# Substitutions in an antibody Fv against a 2Fe-2S ferredoxin

The target was the 2Fe-2S ferredoxin of Buchnera aphidicola subsp. Acyrthosiphon pisum.

Target sequence: MPKVLFLPHKILLPKSIECEAQTGETILTVALRNNIKLEHACEQSCACSTCHCIIKKGFFSLSGWSEKEDDILDKAWGLQSESRLSCQAVIGKSDIEVEIPLYNLNYTVEY

Starting Fv, numbered sequentially along each chain: VH: QVQLVQSGAEVKKPGASVKVSCKASGYTFTKYAMHWVRQAPGQGLEWMGYIFPLRGLTKYAQNFQDRVTMTRDTSISTAYMELSRLRSDDTAVYYCARNLTESPHSPFAYWGQGTTVTVSS VL: DIVMSQSPSSLSASVGDRVTITCKSSQSLFFIPINKNALAWYQQKPGKSPKLLIYWASTRASGVPDRFSGSGSGTDFTLTISSLQPEDFATYYCQQYLFSYTFGQGTKLEIK

Backbone model:
Amino acid sequence: MPKVLFLPHKILLPKSIECEAQTGETILTVALRNNIKLEHACEQSCACSTCHCIIKKGFFSLSGWSEKEDDILDKAWGLQSESRLSCQAVIGKSDIEVEIPLYNLNYTVEY
Amino acid sequence: QVQLVQSGAEVKKPGASVKVSCKASGYTFTKYAMHWVRQAPGQGLEWMGYIFPLRGLTKYAQNFQDRVTMTRDTSISTAYMELSRLRSDDTAVYYCARNLTESPHSPFAYWGQGTTVTVSS
Amino acid sequence: DIVMSQSPSSLSASVGDRVTITCKSSQSLFFIPINKNALAWYQQKPGKSPKLLIYWASTRASGVPDRFSGSGSGTDFTLTISSLQPEDFATYYCQQYLFSYTFGQGTKLEIK
């Protein structure tokens, strides 16, 4: 069974937690069932960046990304090379390590 | 020491394409976005877009979206910018630039030497 | 797109002068998650690539002399050179990097 290590987060997770996952689950599904309250404002529809996460290990073991996911990620705070939308990233066979950004803002809304 | 070394000057006719290269050294190429910025003679700086080399994620400025393609070859740490359907007002110096941090939402700390592209009949 | 406007377009000054250059954005550059303004200043000499001077409105880049300082917030920003040196005659650009990337039109600083 692949394992998901969620790294410490100042607000959501004071210490890291290692979760068991099933191949085929999204990272978001694993987080929510383990009481990690990752934001998902668009109800997992790939229309906002509130479920943004950064894959510190195992990036290529996850499902592929779409142009739609990339367009949304482009506006995510803390975007990095290994960024994914946790609602779109499907767990494969390898263990992964996930960082949750400090703030998840949807910048498609004007200030 | 971070270095960005660009390909040499190009002279092109209207309607042609140009592909400029930017070879990176002194850092982990796949960790940072590579931006492209141009400067027409006597004019200011104009951002064209960026690529994240790891997976080829690109973002293009609206003005260039239908004519620009940014690619890379991670085996030789080289980014490419191709501009198609060239016009005389595409005559400019083209720079590659790397962000200060691993996020593209940071300033451009390292710049290539520039590549002069001249488009004339 | 966020429009960046610099003033003046050009300016003549003598070695030792205090110089200020202003930059206005069409929208606030304040980035709430880190409480900083996404504003940079670059110096460019003829035939050379730009050099980063200031970022986050007021942070000096590594190796930049302390005579260069940045200030301002929201939509109004200033670059100050406290005592102009011969090597400071150049063109200066402001740039926003909030979630897109636009530069001011530049300010050319010439020797009087």

All structures and effects on binding described here were predicted by computer, and none was measured at the bench.

## The VL loops around target K75 and W77

The first variant carried VL F99K in CDR-L3, where the phenylalanine had rested against target K75 and Y107. The substitution was predicted to be neutral, and the starting design remained the running best. The lysine found no lasting partner on the target, which suggested that the ring's contacts were dispensable.

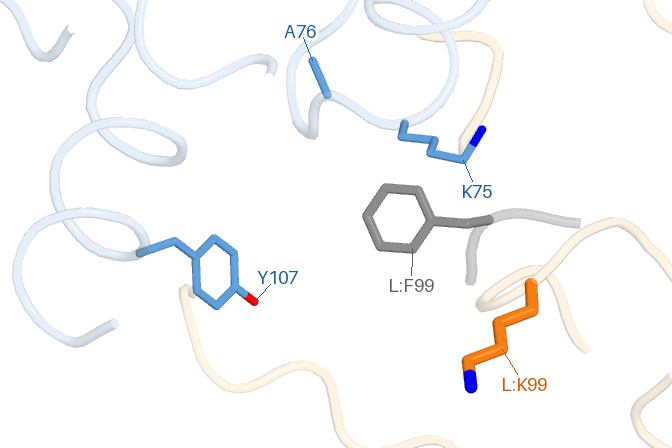
VL F99K near target K75, A76 and Y107, with the old side chain in gray, the new one in orange and target residues in blue. Throughout, dashed lines are the polar contacts of just the one model drawn; the discussion ignores those that don't recur across predictions.

VL F31H and I34L were combined in CDR-L1. Both original residues had touched target W77, and the phenylalanine also reached target Y107. Predicted binding was essentially unchanged, so neither was kept. Both new side chains lay against target W77 and Y103, apparently an adequate alternative way to cover this aromatic patch.

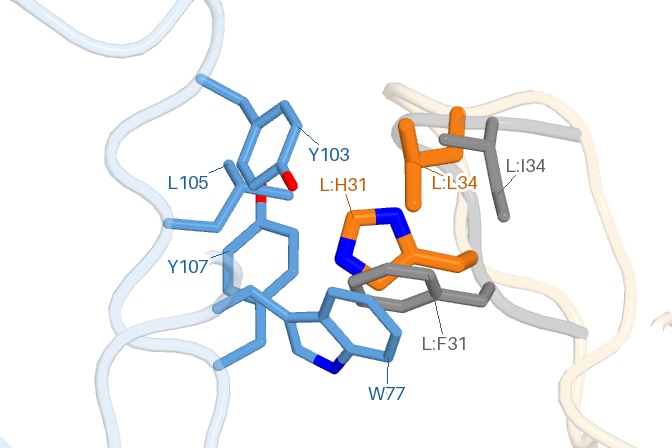
VL F31H and I34L with target W77, Y103, L105 and Y107.

## The VH loops around target L79 and S81

The next variant paired VH T30N in CDR-H1 with VH R55L in CDR-H2. The threonine's backbone had hydrogen-bonded to target S81. The arginine had leaned on target W65, formed a salt bridge with D70 and hydrogen-bonded to the S83 backbone, despite the like charge of nearby target R84.

The pair was computed to be strongly unfavorable and was discarded. The Fv could no longer be placed reliably. Losing the arginine's polar interactions was a plausible cause, although the substitutions were not separated.

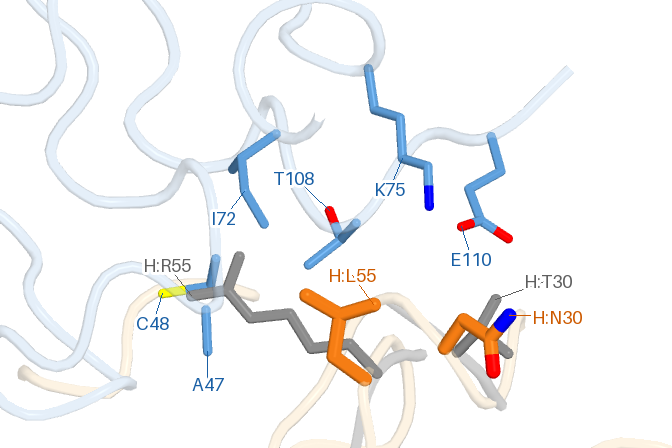
VH R55L and T30N, with the old binder overlaid on the new pose beside target A47, C48, I72, K75, T108 and E110.

VH F52Q in CDR-H2 came with VH H105T in CDR-H3. The phenylalanine had covered target L79, Q80 and S81, while the histidine had touched target L79 and hydrogen-bonded to the D74 backbone. The predicted effect was negative, and the running best stood. No dependable binding geometry emerged. Removing both rings may have left target L79 poorly covered, but neither substitution could be blamed individually.

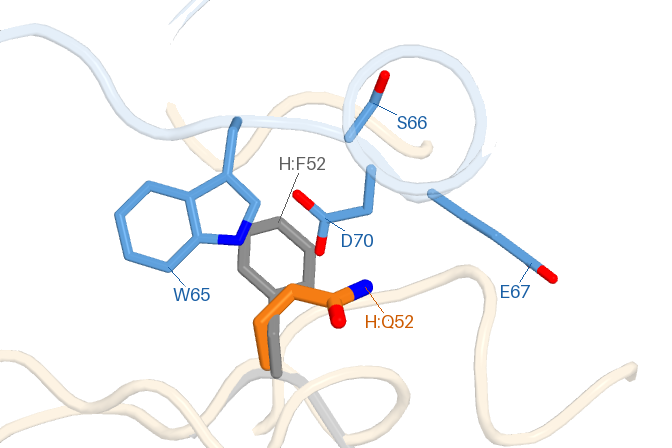
VH F52Q, with the old binder superimposed on the new pose near target W65, S66, E67 and D70.

VH K31R and R55W altered residues that had formed salt bridges with target E82 and D70, respectively. This variant was predicted to weaken binding greatly and was dropped. Its pose was too uncertain to interpret. Since VH K31R preserved its charge, and both variants lacking VH R55 fared badly, the loss of that arginine was the likelier, though unproven, cause.

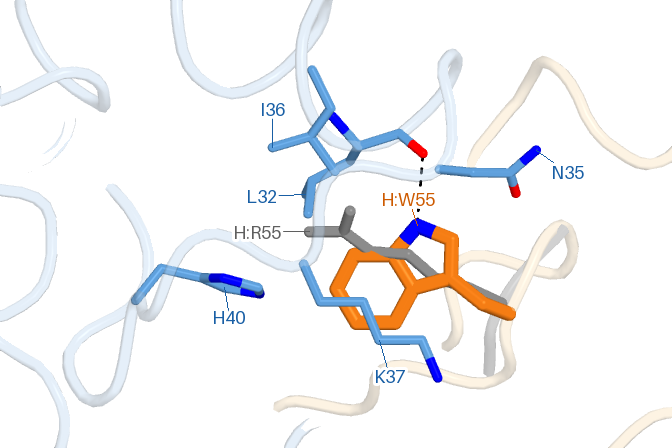
VH R55W, with the old binder overlaid on the new pose near target L32, N35, I36, K37 and H40.

## CDR-H1 and CDR-L1

VH Y32N was tried with VL F31V. The tyrosine had only grazed target S81, whereas the phenylalanine had contacted target W77 and Y107. Together they were computed to be neutral and were not retained. The asparagine stayed at the margin of target S81, and the valine kept contact with target W77, implying that VL position 31 did not need an aromatic ring.

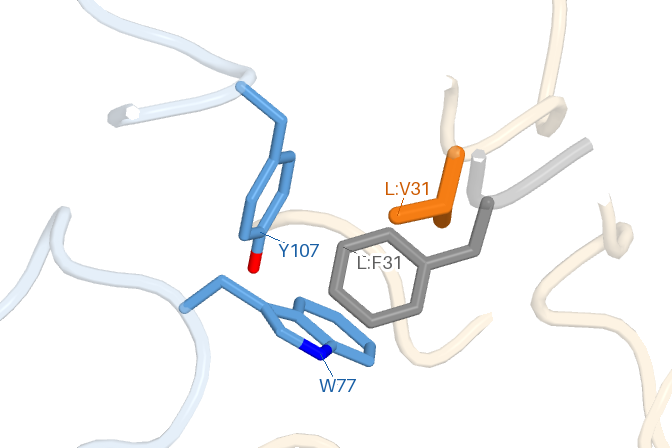
VL F31V beside target W77 and Y107.

## Around target D70 and D74

VH L57R replaced a CDR-H2 leucine that had sat against target D70. It was predicted to strengthen binding, and this variant became the running best. The arginine still lay along target D70, but also hydrogen-bonded to its backbone and formed salt bridges with target D70 and D74. A hydrogen-bond donor with a positive charge probably suited these acidic helical residues better than a hydrocarbon side chain did.

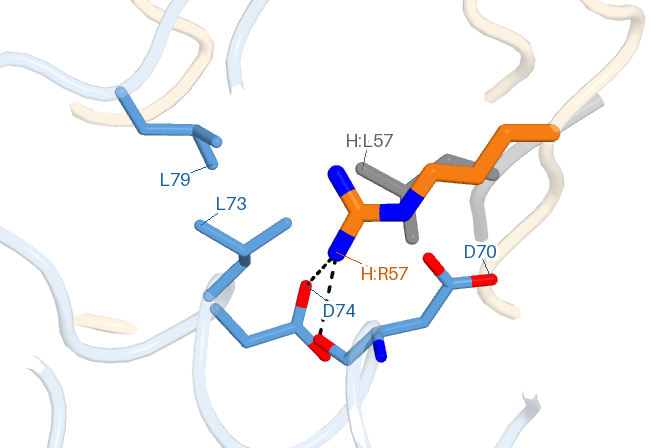
VH L57R with target D70, L73, D74 and L79.

VH R57H then exchanged that arginine, with its salt bridges to target D70 and D74, for histidine. The predicted effect was negligible, and arginine stayed. The histidine touched both aspartates and hydrogen-bonded to target D74, while VH R55 gained hydrogen bonds to the target backbone. Salt bridges from VH position 57 therefore seemed replaceable by other well-placed polar contacts.

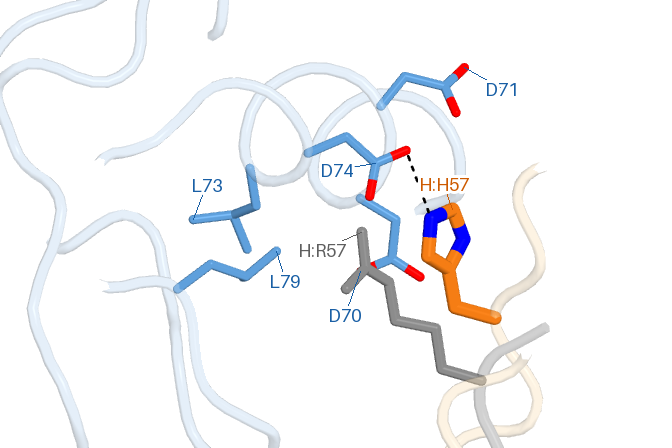
VH R57H among target D70, D71, L73, D74 and L79.

Another variant joined VH H105N to VL F30L. The histidine had contacted target L79 and hydrogen-bonded to the D74 backbone, while the phenylalanine had no consistent target partner. The combination was predicted to be neutral and was set aside. The asparagine merely brushed target A76 and G78, and the leucine remained unengaged. The histidine's contacts thus looked nonessential, hinting that VH F52Q had been the costlier half of its earlier pairing.

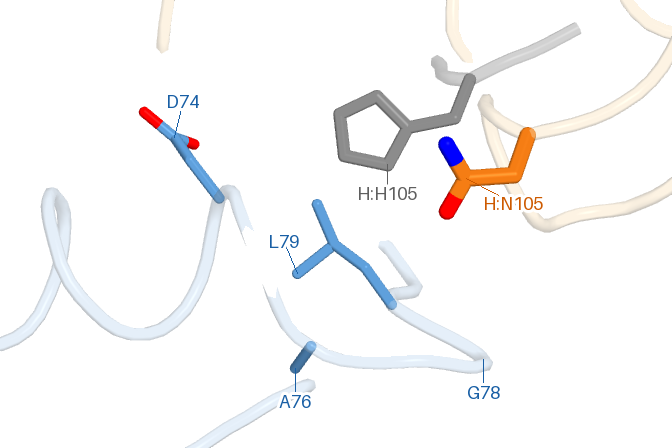
VH H105N near target D74, A76, G78 and L79.

VH R57Q was combined with VL Q27Y. The arginine had engaged target D70 and D74, whereas the VL glutamine had made no persistent target contact. The predicted effect was strongly negative, leaving the running best unchanged. No trustworthy pose was obtained. Glutamine may have served the aspartates less well than arginine or histidine, but harm from the new tyrosine could not be excluded.

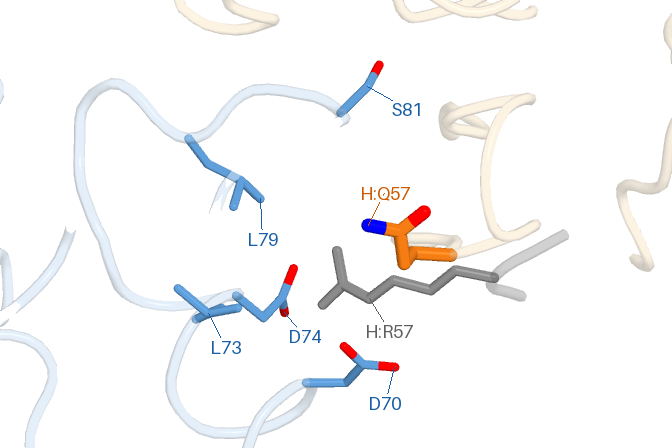
VH R57Q with target D70, L73, D74, L79 and S81.

## CDR-H3 and the VL loops around target W77, L79 and Y103

VH P104V in CDR-H3 was made together with VL F31V. The proline had rested on target L79 and the phenylalanine on target W77. The pair was computed to be favorable, and both substitutions joined VH L57R in the running best.

Each valine kept its predecessor's contact, and VH V104 added a backbone-to-backbone hydrogen bond with target L79. Valine has the amide hydrogen that proline lacks, which may have enabled this bond. Neighboring contacts changed too: VH E102 formed a salt bridge with target K56, VH S103 met target G78, and VH H105 traded target D74 and L79 for W77.

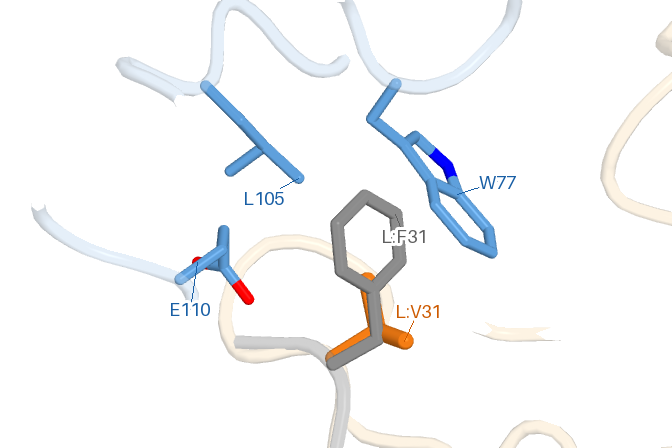
VL F31V, with the old binder superimposed on the new pose beside target W77, L105 and E110.

VL I34A shortened an isoleucine that by then lay against target Y103. This substitution was predicted to be deleterious and was rejected. Alanine scarcely reached the tyrosine, and VL L98 lost contact with target W77. As leucine had been tolerated here in an earlier pair, the position appeared to need hydrophobic bulk.

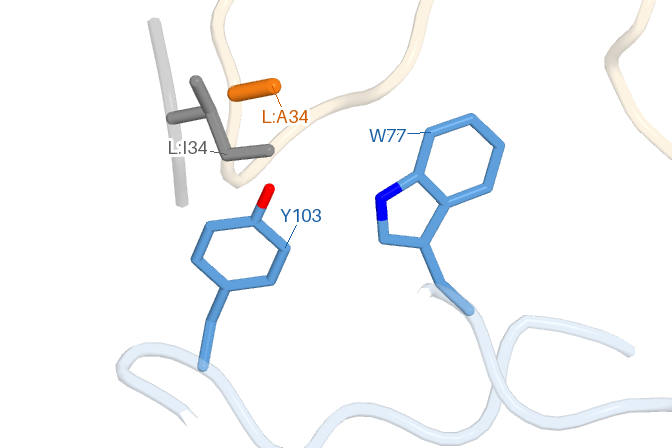
VL I34A next to target W77 and Y103.

VH V104P restored proline where valine had both touched target L79 and bonded to its backbone. Binding was predicted to weaken slightly, so valine was retained. Proline preserved the packing but lost the hydrogen bond, and neighboring CDR-H3 contacts with target K56 and G78 disappeared. This reversal isolated a modest benefit of valine, probably arising from the loop's backbone interactions.

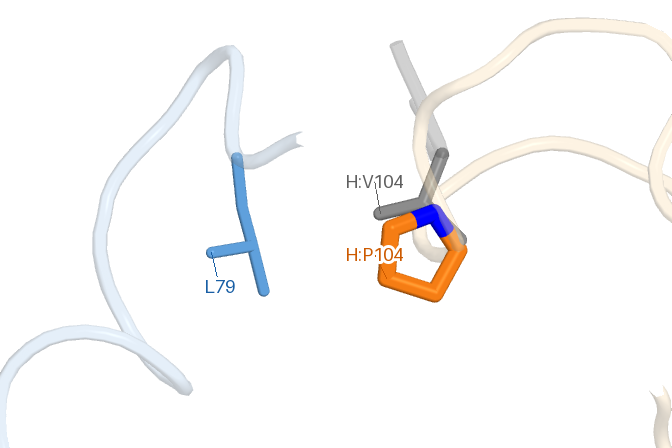
VH V104P against target L79.

VL V31F and F99K changed residues that were touching target W77 and Y111, respectively. Computed binding stayed about level, and neither was adopted. The restored phenylalanine spanned target W77 and Y103, while the lysine lay against target V109. Again, a ring at VL position 31 seemed to offer no clear advantage over valine.

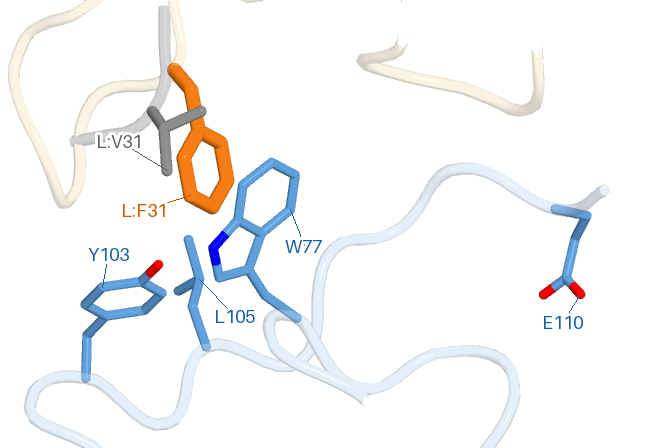
VL V31F with target W77, Y103, L105 and E110.

VL P33I replaced a CDR-L1 proline nestled against target Y103 and L105. The substitution was predicted to be neutral, and proline remained. Isoleucine kept target Y103 and exchanged L105 for Y107 and T108, apparently an even trade.

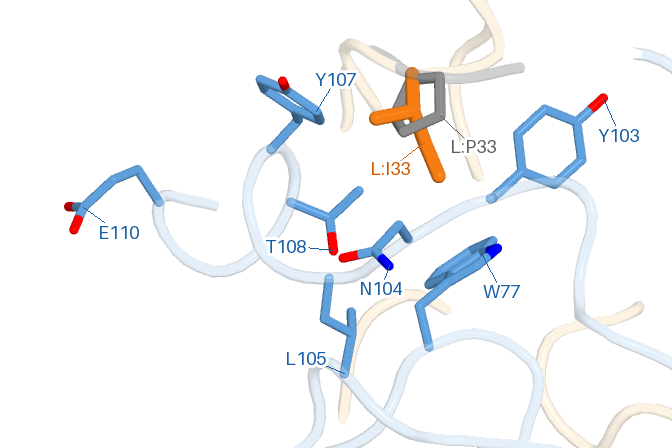
VL P33I among target W77, Y103, N104, L105, Y107, T108 and E110.

## Around target Q80

VH E102L in CDR-H3 was paired with VL F99K. The glutamate had touched target Q80 and formed a salt bridge with target K56, and the phenylalanine had contacted target Y111. This variant was predicted to be slightly beneficial and became the running best.

The leucine stayed against target Q80 without the salt bridge, and the lysine only skimmed target E110, so the contacts did not explain the gain. The earlier neutrality of VL F99K pointed toward VH E102L, but that substitution was never tried alone.

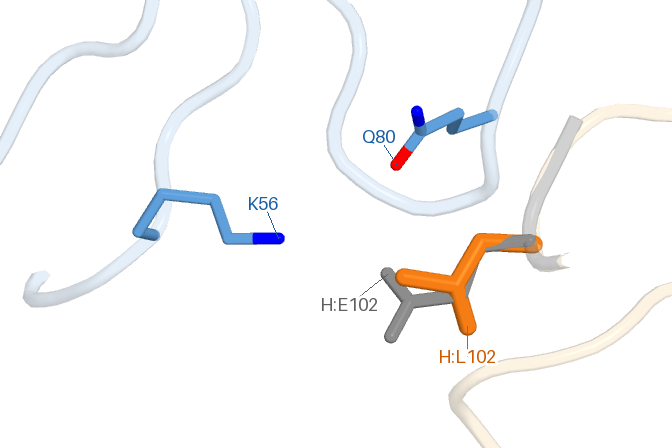
VH E102L near target K56 and Q80.

VH F52N removed the CDR-H2 ring that lay across target L79, Q80 and S81. It was computed to be unfavorable and was not carried forward. Asparagine made only glancing contact with that stretch, and VH R57 lost its contact with target L79 and its hydrogen bond to the D70 backbone. In keeping with the variant containing VH F52Q, a polar amide seemed a poor replacement for a broad hydrophobic ring.

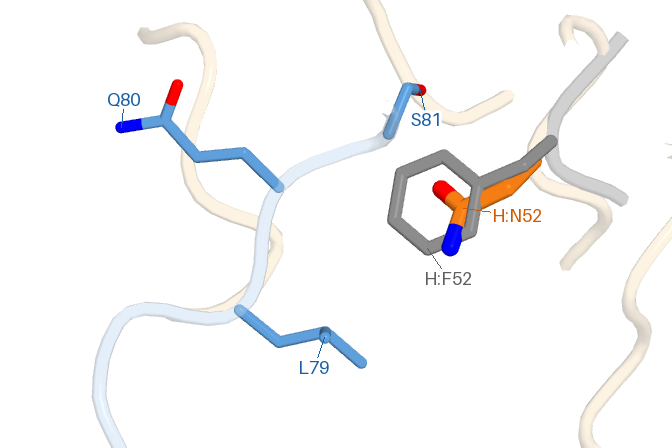
VH F52N beside target L79, Q80 and S81.

## The interface as a whole

The overall best design carried VH L57R, E102L and P104V with VL F31V and F99K. It was predicted to bind far more favorably than the start, with moderate confidence in the modelled interface.

Its sequence: VH: QVQLVQSGAEVKKPGASVKVSCKASGYTFTKYAMHWVRQAPGQGLEWMGYIFPLRGRTKYAQNFQDRVTMTRDTSISTAYMELSRLRSDDTAVYYCARNLTLSVHSPFAYWGQGTTVTVSS VL: DIVMSQSPSSLSASVGDRVTITCKSSQSLFVIPINKNALAWYQQKPGKSPKLLIYWASTRASGVPDRFSGSGSGTDFTLTISSLQPEDFATYYCQQYLKSYTFGQGTKLEIK

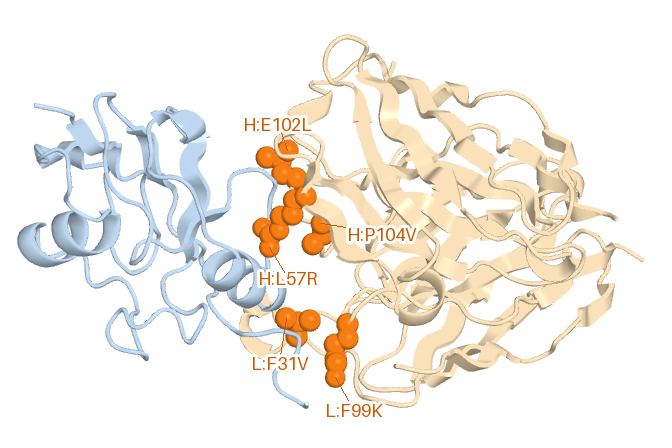
The whole final complex, with the target in pale blue, the binder in pale orange and side chains that differ from the start as orange spheres.

The predictions favored a binder that met the target's acidic residues with basic side chains or suitably placed hydrogen-bond donors. That meant arginine at VH 55 for target D70, and arginine or histidine at VH 57 for target D70 and D74. VH K31 also paired with target E82, although its contribution was never isolated.

Along the target loop from G78 to S81, they favored an aromatic ring at VH 52 and, more modestly, a residue such as valine at VH 104 whose backbone could bond to target L79. Around target W77 and Y103, they preferred a sizeable aliphatic side chain at VL 34, while VL 31, 33 and 99 and VH 105 tolerated the alternatives in several variants.

The predictions argued against shrinking VL 34 to alanine or placing a polar amide at VH 52. On the less direct evidence of paired substitutions, they also argued against hydrophobic replacements for VH R55 and against glutamine at VH 57.